Side-chain changes in a nanobody designed against an AbiEii/AbiGii family protein

The target is a bacterial nucleotidyl transferase of the AbiEii/AbiGii toxin family, possibly represented here by one domain. The binder is a 122-residue nanobody (VHH).

Target sequence: MDTERFDNSLESRPPTLDDLVELCKSLNNRNVKYIVIGGMAVINAGLPRATVDIDIMVDASADNMENVINALMYLPDKAVKELKVTDVENYTVVKVADEIVIDLMKSACGITYEEANKSIYKVKIQDVEIPFASIELLYKMKQTLREKDKSDLLFLEEKLKNKKNQ

Starting nanobody sequence: QVQLQESGGGLVQAGGSLRLSCAASGTDFARNDYGWYRQAPGKERELVAGILGRRVTVYADSVKGRFTISRDNAKNTVYLQMNSLKPEDTAVYYCAVKEILSPDGDDYRDYWGQGTQVTVSS

In silico complex, binder last:
Amino acid sequence: MDTERFDNSLESRPPTLDDLVELCKSLNNRNVKYIVIGGMAVINAGLPRATVDIDIMVDASADNMENVINALMYLPDKAVKELKVTDVENYTVVKVADEIVIDLMKSACGITYEEANKSIYKVKIQDVEIPFASIELLYKMKQTLREKDKSDLLFLEEKLKNKKNQ
Amino acid sequence: QVQLQESGGGLVQAGGSLRLSCAASGTDFARNDYGWYRQAPGKERELVAGILGRRVTVYADSVKGRFTISRDNAKNTVYLQMNSLKPEDTAVYYCAVKEILSPDGDDYRDYWGQGTQVTVSS
Repeated sequence: MDTERFDNSLESRPPTLDDLVELCKSLNNRNVKYIVIGGMAVINAGLPRATVDIDIMVDASADNMENVINALMYLPDKAVKELKVTDVENYTVVKVADEIVIDLMKSACGITYEEANKSIYKVKIQDVEIPFASIELLYKMKQTLREKDKSDLLFLEEKLKNKKNQ
Repeated sequence: QVQLQESGGGLVQAGGSLRLSCAASGTDFARNDYGWYRQAPGKERELVAGILGRRVTVYADSVKGRFTISRDNAKNTVYLQMNSLKPEDTAVYYCAVKEILSPDGDDYRDYWGQGTQVTVSS
């Protein structure tokens, strides 16, 4: 194999809504315990912006992670073959760089899957049921220091105020 | 004998960027896992980023979205790109290799670089 092409060709493209739907369809078919969080969830909530990856919070049990690995095998680079069933438990954030980038985490800002799963809402897109983090949950998870997270926080604050005023 | 040579540390203003490099020799570079760790004064050494194989990377929550680990197998070098630096990123940064010694990955040996200082001023 030509090492030049391999080293220079490890680049992912931004995910689209179709990519999210296909990912979630595969996860659902395997009964994976997951929640869509991060940029895709904020975009679904109505903030027009781009995102560079799909962030999912997962139950970190070995059985669930085996199902996650199997669910990601449809991606063309088979990057998930490098993932061990224990990696999400052992690390805070696990990034799987295939044609698109998928970030896996057991917790965000101190909130675990079990805790987060109490504050989700499900949306059907193209006949695929997708569990998104609620506005309240997204706000709690956006306690980061990055500038783009500050814009997300302002959007989420406005959403929460409008919800309260109804 | 595994040898790790780190470079790229220094003094930078908050909001700035640095790129750390770690050249590895004396090992089968492509076979190993690599990581960057940091240790601030009075704190324990913590994992910052790791690269497992070629396509799976791991990050501490505090650096996600700001730091990127990568590897160049042709140059036997691991990189840490650090963007949007903050004063709390000030630490000695260590390159580490987990040299895999068995086919199942259960037998391994850790090696550490000497560390490179990163200082982020406000």

The site on the target comprises a strand from Val93 to Ala97, the helical residues Ala79, Glu82, Asp87 and Tyr91, and the loop residues Leu10, Asp77, Leu83 and Lys84. The starting nanobody meets it mainly through CDR2. Numbering is sequential along each chain and follows no antibody scheme.

Every structure and every effect on binding described here comes from computation, not experiment. Each candidate is made from the running best, initially the starting nanobody, and compared with it.

1. T57I+Y59R changes two CDR2 residues whose backbones pair with the target strand: Thr57 with Lys95, and Tyr59 with Val93. Tyr59 also rests against target Lys95. The pair is expected to weaken binding greatly and is not kept. The complex cannot be modelled reliably, although an arginine near target Lys95 could plausibly be repelled.

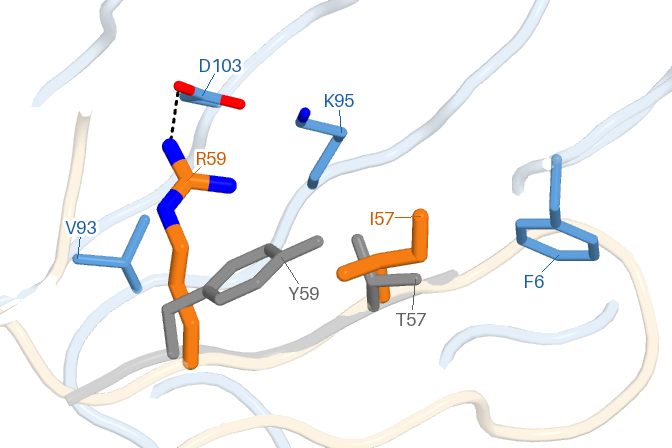
T57I+Y59R with target Val93, Lys95 and Asp103, showing old side chains in gray, new ones in orange and target residues in blue. The close-ups each come from a single predicted structure, whose polar contacts are dashed; some don't hold up in repeat predictions, and the text doesn't count them.

2. G53T+V58N alters CDR2 at Gly53, which grazes target Glu82, and Val58, which lies against target Tyr91 and Val94. Against the running best, it likely loses on binding by a wide margin and is set aside. No dependable pose emerges. A polar amide may suit that hydrophobic patch poorly, but the effect of Thr53 cannot be separated.

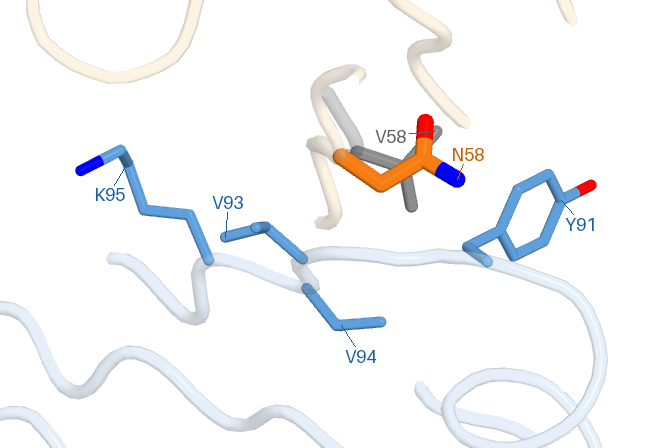
V58N, overlaid on the earlier pose, with target Tyr91, Val93, Val94 and Lys95.

3. L52I+R54G+T57V+V58I changes four CDR2 residues. Leu52 skims target Glu82, Asp87 and Tyr91, while Arg54 forms a salt bridge with target Asp7 and a backbone hydrogen bond to Glu82. Thr57 and Val58 lie along the target strand. Were the binder to take on all four, the predicted result would be a large loss of binding, so none is kept. The pose is uncertain, and no single change can be blamed.

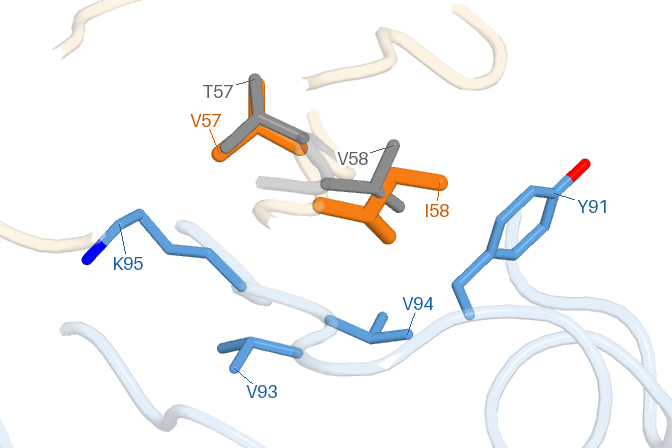
T57V+V58I with target Tyr91, Val93, Val94 and Lys95.

4. R54Y+T57E replaces the arginine paired with target Asp7 and the threonine backbone-bonded to target Lys95. One would expect this variant, compared with the running best, to bind more weakly, and it is dropped. Its placement is unresolved. Losing a positive charge while adding a negative one may be unfavorable at a site with several acidic residues.

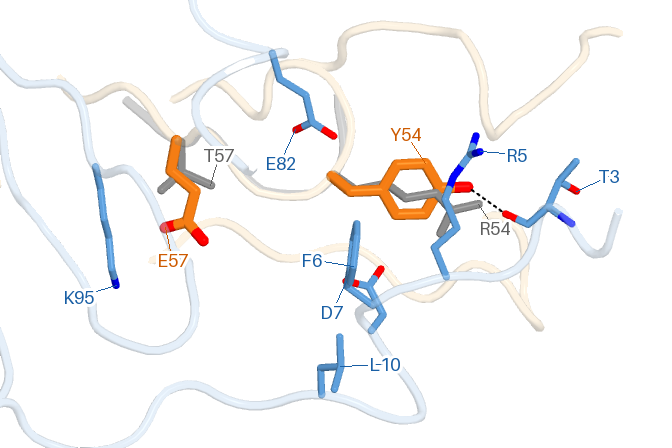
R54Y+T57E with target Asp7, Glu82 and Lys95.

5. L52Y+R54I enlarges Leu52, in light contact with target Glu82, Asp87 and Tyr91, and replaces Arg54, the partner of target Asp7 and Glu82. The pair is expected to weaken binding sharply and is not retained. Isoleucine cannot form the salt bridge, but without a credible pose the cause stays open.

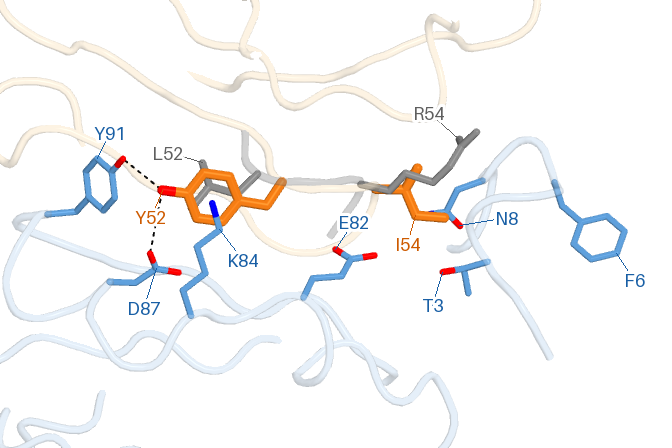
L52Y+R54I with target Glu82, Lys84, Asp87 and Tyr91.

6. R55F+T57Y places two aromatics in CDR2. Arg55 lies against target Asp77 and Ala79, forms a salt bridge with Asp77, and bonds through its backbone to Glu82 and Ala97. Thr57 pairs with target Lys95. Against the running best, the candidate likely ties on binding and is not adopted.

Both new residues keep the backbone bonds. Phe55 contacts target Asp77, Ala79 and Glu82, and Tyr57 rests on target Lys95 and Ala97. The added packing may offset the loss of the salt bridge and of the bond from binder Val56 to target Glu82.

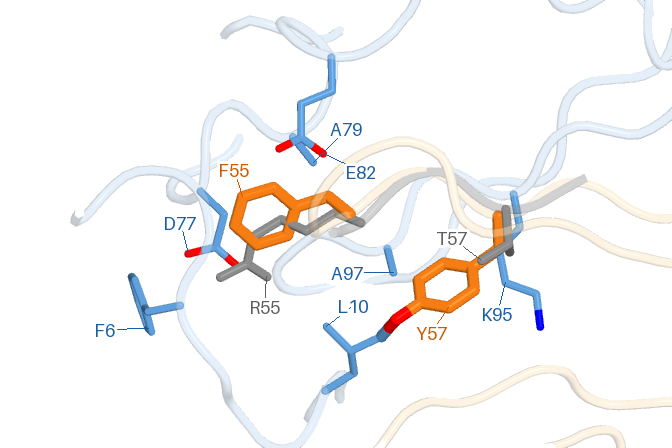
R55F+T57Y with target Asp77, Ala79, Glu82, Lys95 and Ala97.

7. L52P+G53M+R55K+T57I changes two residues at the edge of target Glu82, the arginine paired with target Asp77, and the threonine opposite target Lys95. Were the binder to take these on, the predicted result would be a severe loss of binding, and they are discarded. No trustworthy pose is found. Lysine preserves the charge, but the other changes may distort CDR2.

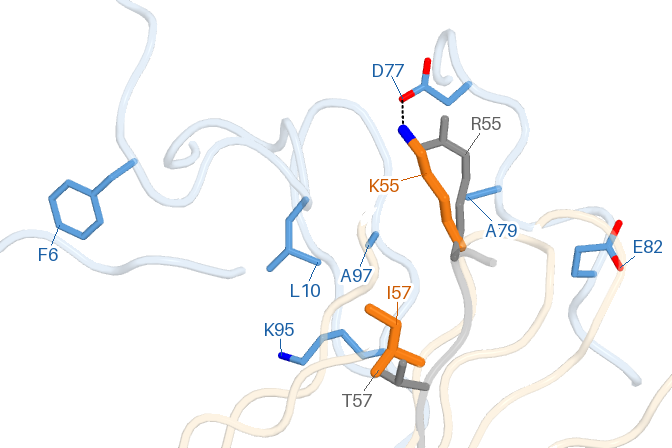
R55K+T57I with target Asp77, Glu82, Lys95 and Ala97.

8. D33R+G53P reverses the charge of Asp33 in CDR1, which has no stable target contact, and stiffens CDR2 at Gly53, which grazes target Glu82. One would expect this variant to bind more tightly, and it becomes the running best.

Arg33 forms a salt bridge with target Asp87 and a hydrogen bond to the backbone of target Glu82, which Pro53 still only grazes. Binder Leu52 now packs against Glu82, and Arg54 bonds to the backbone of target Asp77. Charge complementarity at position 33 is a plausible explanation, although proline may also help by shaping the loop.

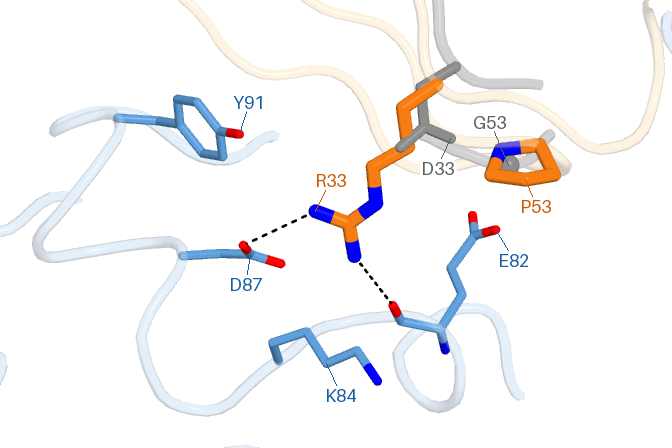
D33R+G53P with target Glu82, Lys84, Asp87 and Tyr91.

9. L52K+R54I+V58Y+G105Q spans CDR2 and CDR3. Leu52 and Arg54 lie against target Glu82, Arg54 also bonds to target Asp77, Val58 covers target Tyr91 and Val94, and Gly105 brushes target Lys84. The set is expected to weaken binding greatly and is not kept. No reliable model is available to show which change matters.

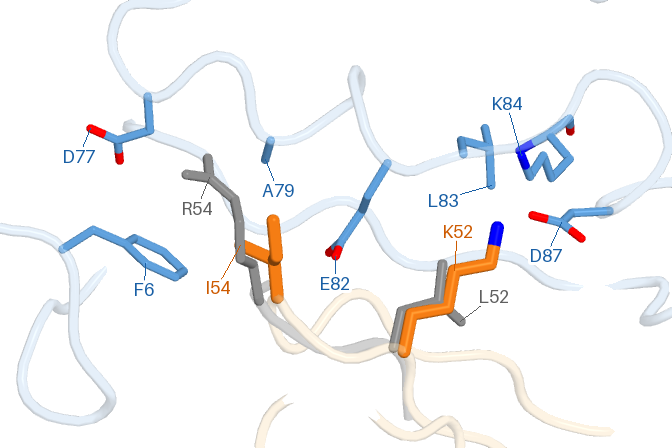
L52K+R54I, overlaid on the earlier pose, with target Asp77, Glu82, Leu83 and Asp87.

10. R54N+R55P+V58W+Y59F removes both CDR2 arginines, which engage target Asp77 and Glu82. It also alters Val58, on target Tyr91 and Val94, and Tyr59, paired with target Val93. Against the running best, it likely loses heavily on binding and is dropped. The pose is indeterminate. Proline lacks a backbone NH and could disrupt the main-chain bonding at position 55, including that with target Ala97.

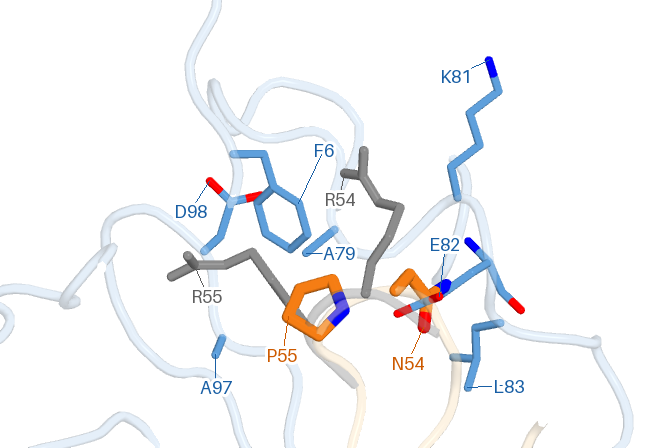
R54N+R55P, overlaid on the earlier pose, with target Ala79, Glu82, Ala97 and Asp98.

11. R54Q+T57S neutralizes Arg54, which bonds to target Asp77 and Glu82, and removes a methyl group from Thr57, opposite target Lys95. Were the binder to take on both, the predicted result would be a loss of binding, so the running best stands.

Gln54 keeps the packing and backbone bond with target Glu82, and Ser57 keeps the pairing with target Lys95. The hydrogen bond to the Asp77 backbone disappears, which may be a cost that nothing here repays.

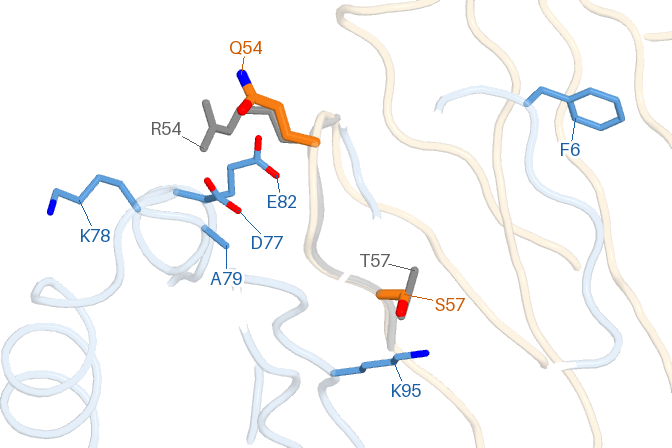
R54Q+T57S with target Asp77, Glu82 and Lys95.

12. R33D+R54Q removes the arginine bonded to target Asp87 and Glu82 and the one bonded to target Asp77 and Glu82. One would expect this variant to bind far more weakly, and it is not kept. It has no convincing pose. Because Gln54 is compatible with a defined pose in candidate 11, suspicion falls on Asp33, which would put a negative charge near target Asp87.

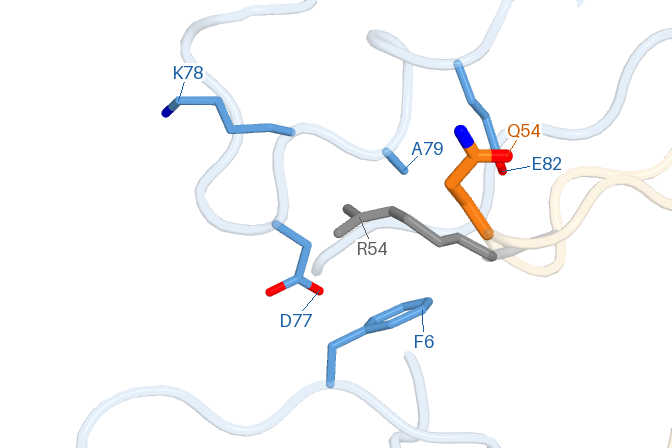
R54Q, overlaid on the earlier pose, with target Asp77, Ala79 and Glu82.

13. R55I+V56Y+V58K+Y59I rewrites much of CDR2. Arg55 engages target Asp77, Glu82 and Ala97, Val56 meets target Glu82, Val58 covers target Tyr91 and Val94, and Tyr59 pairs with target Val93. The set is expected to weaken binding substantially and is discarded. The complex is poorly defined. A lysine on the hydrophobic patch is one of several possible causes.

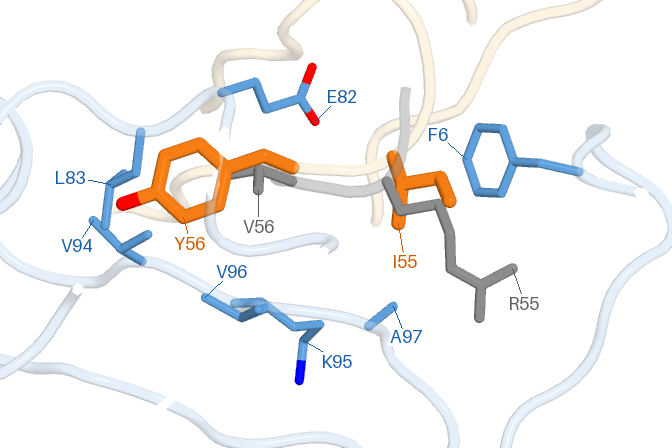
R55I+V56Y, overlaid on the earlier pose, with target Glu82, Leu83, Val96 and Ala97.

14. L52F+R54Q changes two residues that lie against target Glu82, with Arg54 also bonded to the backbone of target Asp77. Against the running best, the pair likely wins on binding, and both changes are carried forward.

Phe52 contacts target Asp87 as well as Glu82, while Gln54 holds on to Glu82 but gives up Asp77. Since both earlier candidates with Gln54 are predicted to lose, the broader surface of the phenyl ring is the likelier source of the gain, though neither change is tested alone.

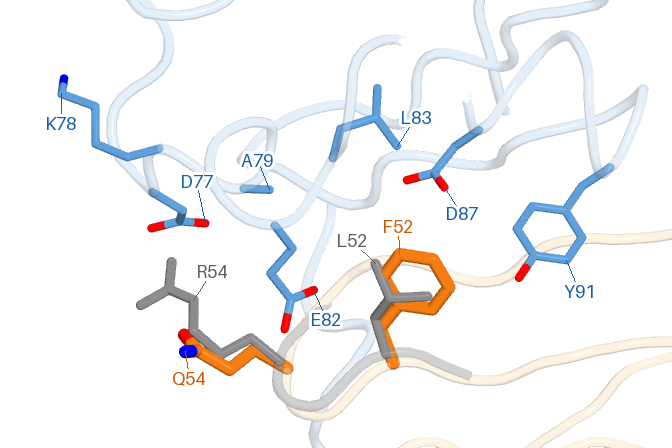
L52F+R54Q with target Asp77, Glu82, Asp87 and Tyr91.

15. R55E+Y59F reverses the charge of Arg55, the salt-bridge partner of target Asp77, and removes the hydroxyl of Tyr59, whose backbone pairs with target Val93. Were the binder to take on both, the predicted result would be a large loss of binding, and neither is kept. No pose can be assigned with confidence. Neutral phenylalanine is accommodated at position 55 in candidate 6, so repulsion from target Asp77 and Glu82 may matter more than the missing salt bridge.

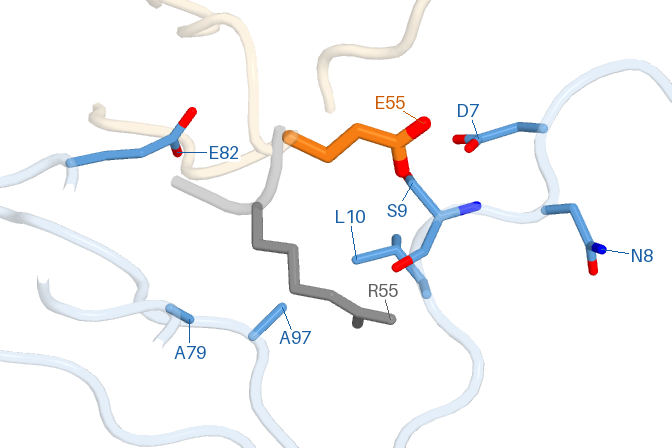
R55E, overlaid on the earlier pose, with target Leu10, Ala79, Glu82 and Ala97.

16. P53G+T57S+V58I+I100F alters Pro53, which grazes target Glu82; Thr57, paired with target Lys95; Val58, on target Tyr91 and Val94; and Ile100 in CDR3, which has no lasting target contact. One would expect this variant to bind more tightly, and it becomes the running best.

The pose shifts. Gly53 makes a backbone hydrogen bond to target Glu82, Ser57 and Ile58 keep their predecessors' contacts, and Phe100 packs against target Lys84. Binder Arg33, Phe52 and Val56 gain packing with target Lys84, Leu83 and Val96, respectively. Binder Leu47 leaves target Tyr91, and Phe52 and Gln54 no longer pack against Glu82. The restored backbone NH and added nonpolar contact may together explain the gain.

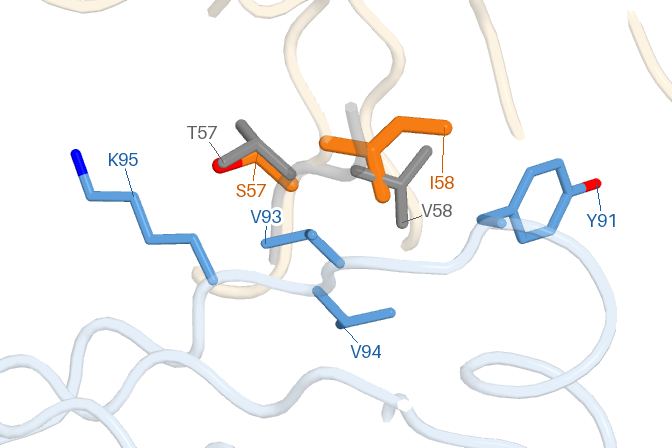
T57S+V58I with target Tyr91, Val93, Val94 and Lys95.

17. F52Y+G53N+V56Y+P103Y enlarges four residues. Phe52 lies on target Leu83, Asp87 and Tyr91, and Gly53 bonds to target Glu82. Val56 sits among target Ala79, Glu82, Leu83 and Val96, and Pro103 in CDR3 brushes target Lys84. The set is expected to weaken binding greatly and is not kept.

The nanobody adopts a different pose. Tyr52 moves to target Leu10 and Glu11, Asn53 to target Pro76 and Glu99, and Tyr56 to target Arg13 and Glu99. Tyr103 takes over much of the former CDR2 site and pairs with target Ala97. The larger side chains may not fit the original arrangement, particularly at the closely packed position 56.

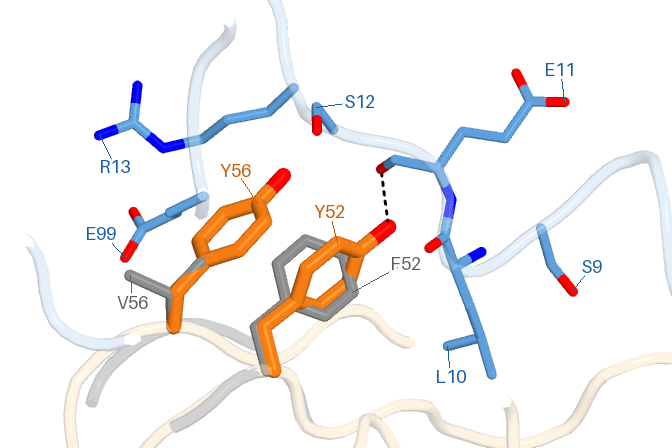
F52Y+V56Y, with the old binder overlaid on the new pose, beside target Leu10, Glu11, Arg13 and Glu99.

18. S57Q+K98R lengthens Ser57, backbone-paired with target Lys95, and replaces Lys98 in CDR3, which just reaches target Tyr91. Against the running best, it likely ties on binding and is not adopted. Gln57 keeps the backbone pairing, and Arg98 adds a hydrogen bond to target Tyr91. The contacts do not explain why that bond brings no predicted gain.

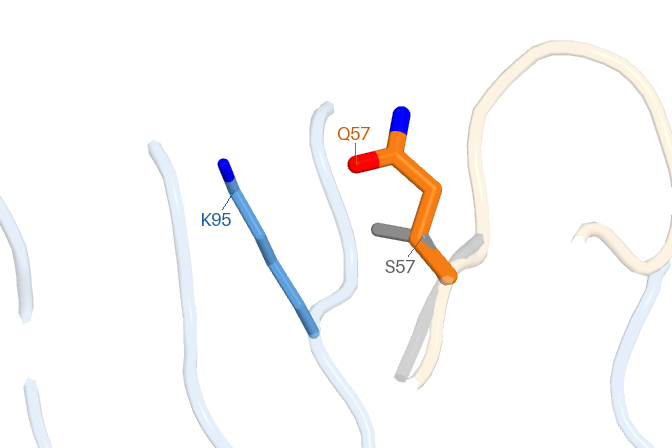
S57Q with target Lys95.

The best design overall is candidate 16, which differs from the start by D33R+L52F+R54Q+T57S+V58I+I100F, with position 53 back to glycine. It is predicted to bind far better than the starting nanobody, and its interface is modelled with confidence.

Final nanobody sequence: QVQLQESGGGLVQAGGSLRLSCAASGTDFARNRYGWYRQAPGKERELVAGIFGQRVSIYADSVKGRFTISRDNAKNTVYLQMNSLKPEDTAVYYCAVKEFLSPDGDDYRDYWGQGTQVTVSS

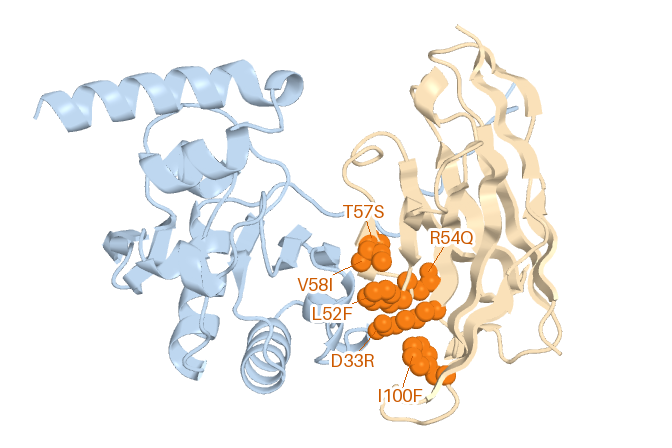
The final complex, with the target in pale blue, the binder in pale orange and side chains that differ from the start as orange spheres.

The predictions favor a CDR2 that holds this target through its main chain. Binder residues 53 to 56 make backbone hydrogen bonds to target Glu82, while residues 55 and 57 pair with target Ala97 and Lys95. Glycine suits position 53, and glutamine serves at 54 alongside Phe52. Position 57 keeps its bond as threonine, serine, tyrosine or glutamine.

Among side chains, the predictions favor arginine at binder position 33, facing target Asp87, despite the like charge of nearby target Lys84. Arginine also suits position 55, facing target Asp77, although phenylalanine ties there when combined with Tyr57. Nonpolar residues complete the interface: Phe52 on target Leu83, Asp87 and Tyr91; Val56 against target Ala79, Leu83 and Val96; valine or isoleucine at 58 on target Tyr91 and Val94; and Phe100 on target Lys84.

The predictions disfavor acidic residues at binder positions 33 and 55, proline at 52 or 55, tyrosine at 52 or 56, polar or aromatic residues at 58, and replacement of Tyr59. Every candidate carries several changes, so these preferences remain inferences from combinations.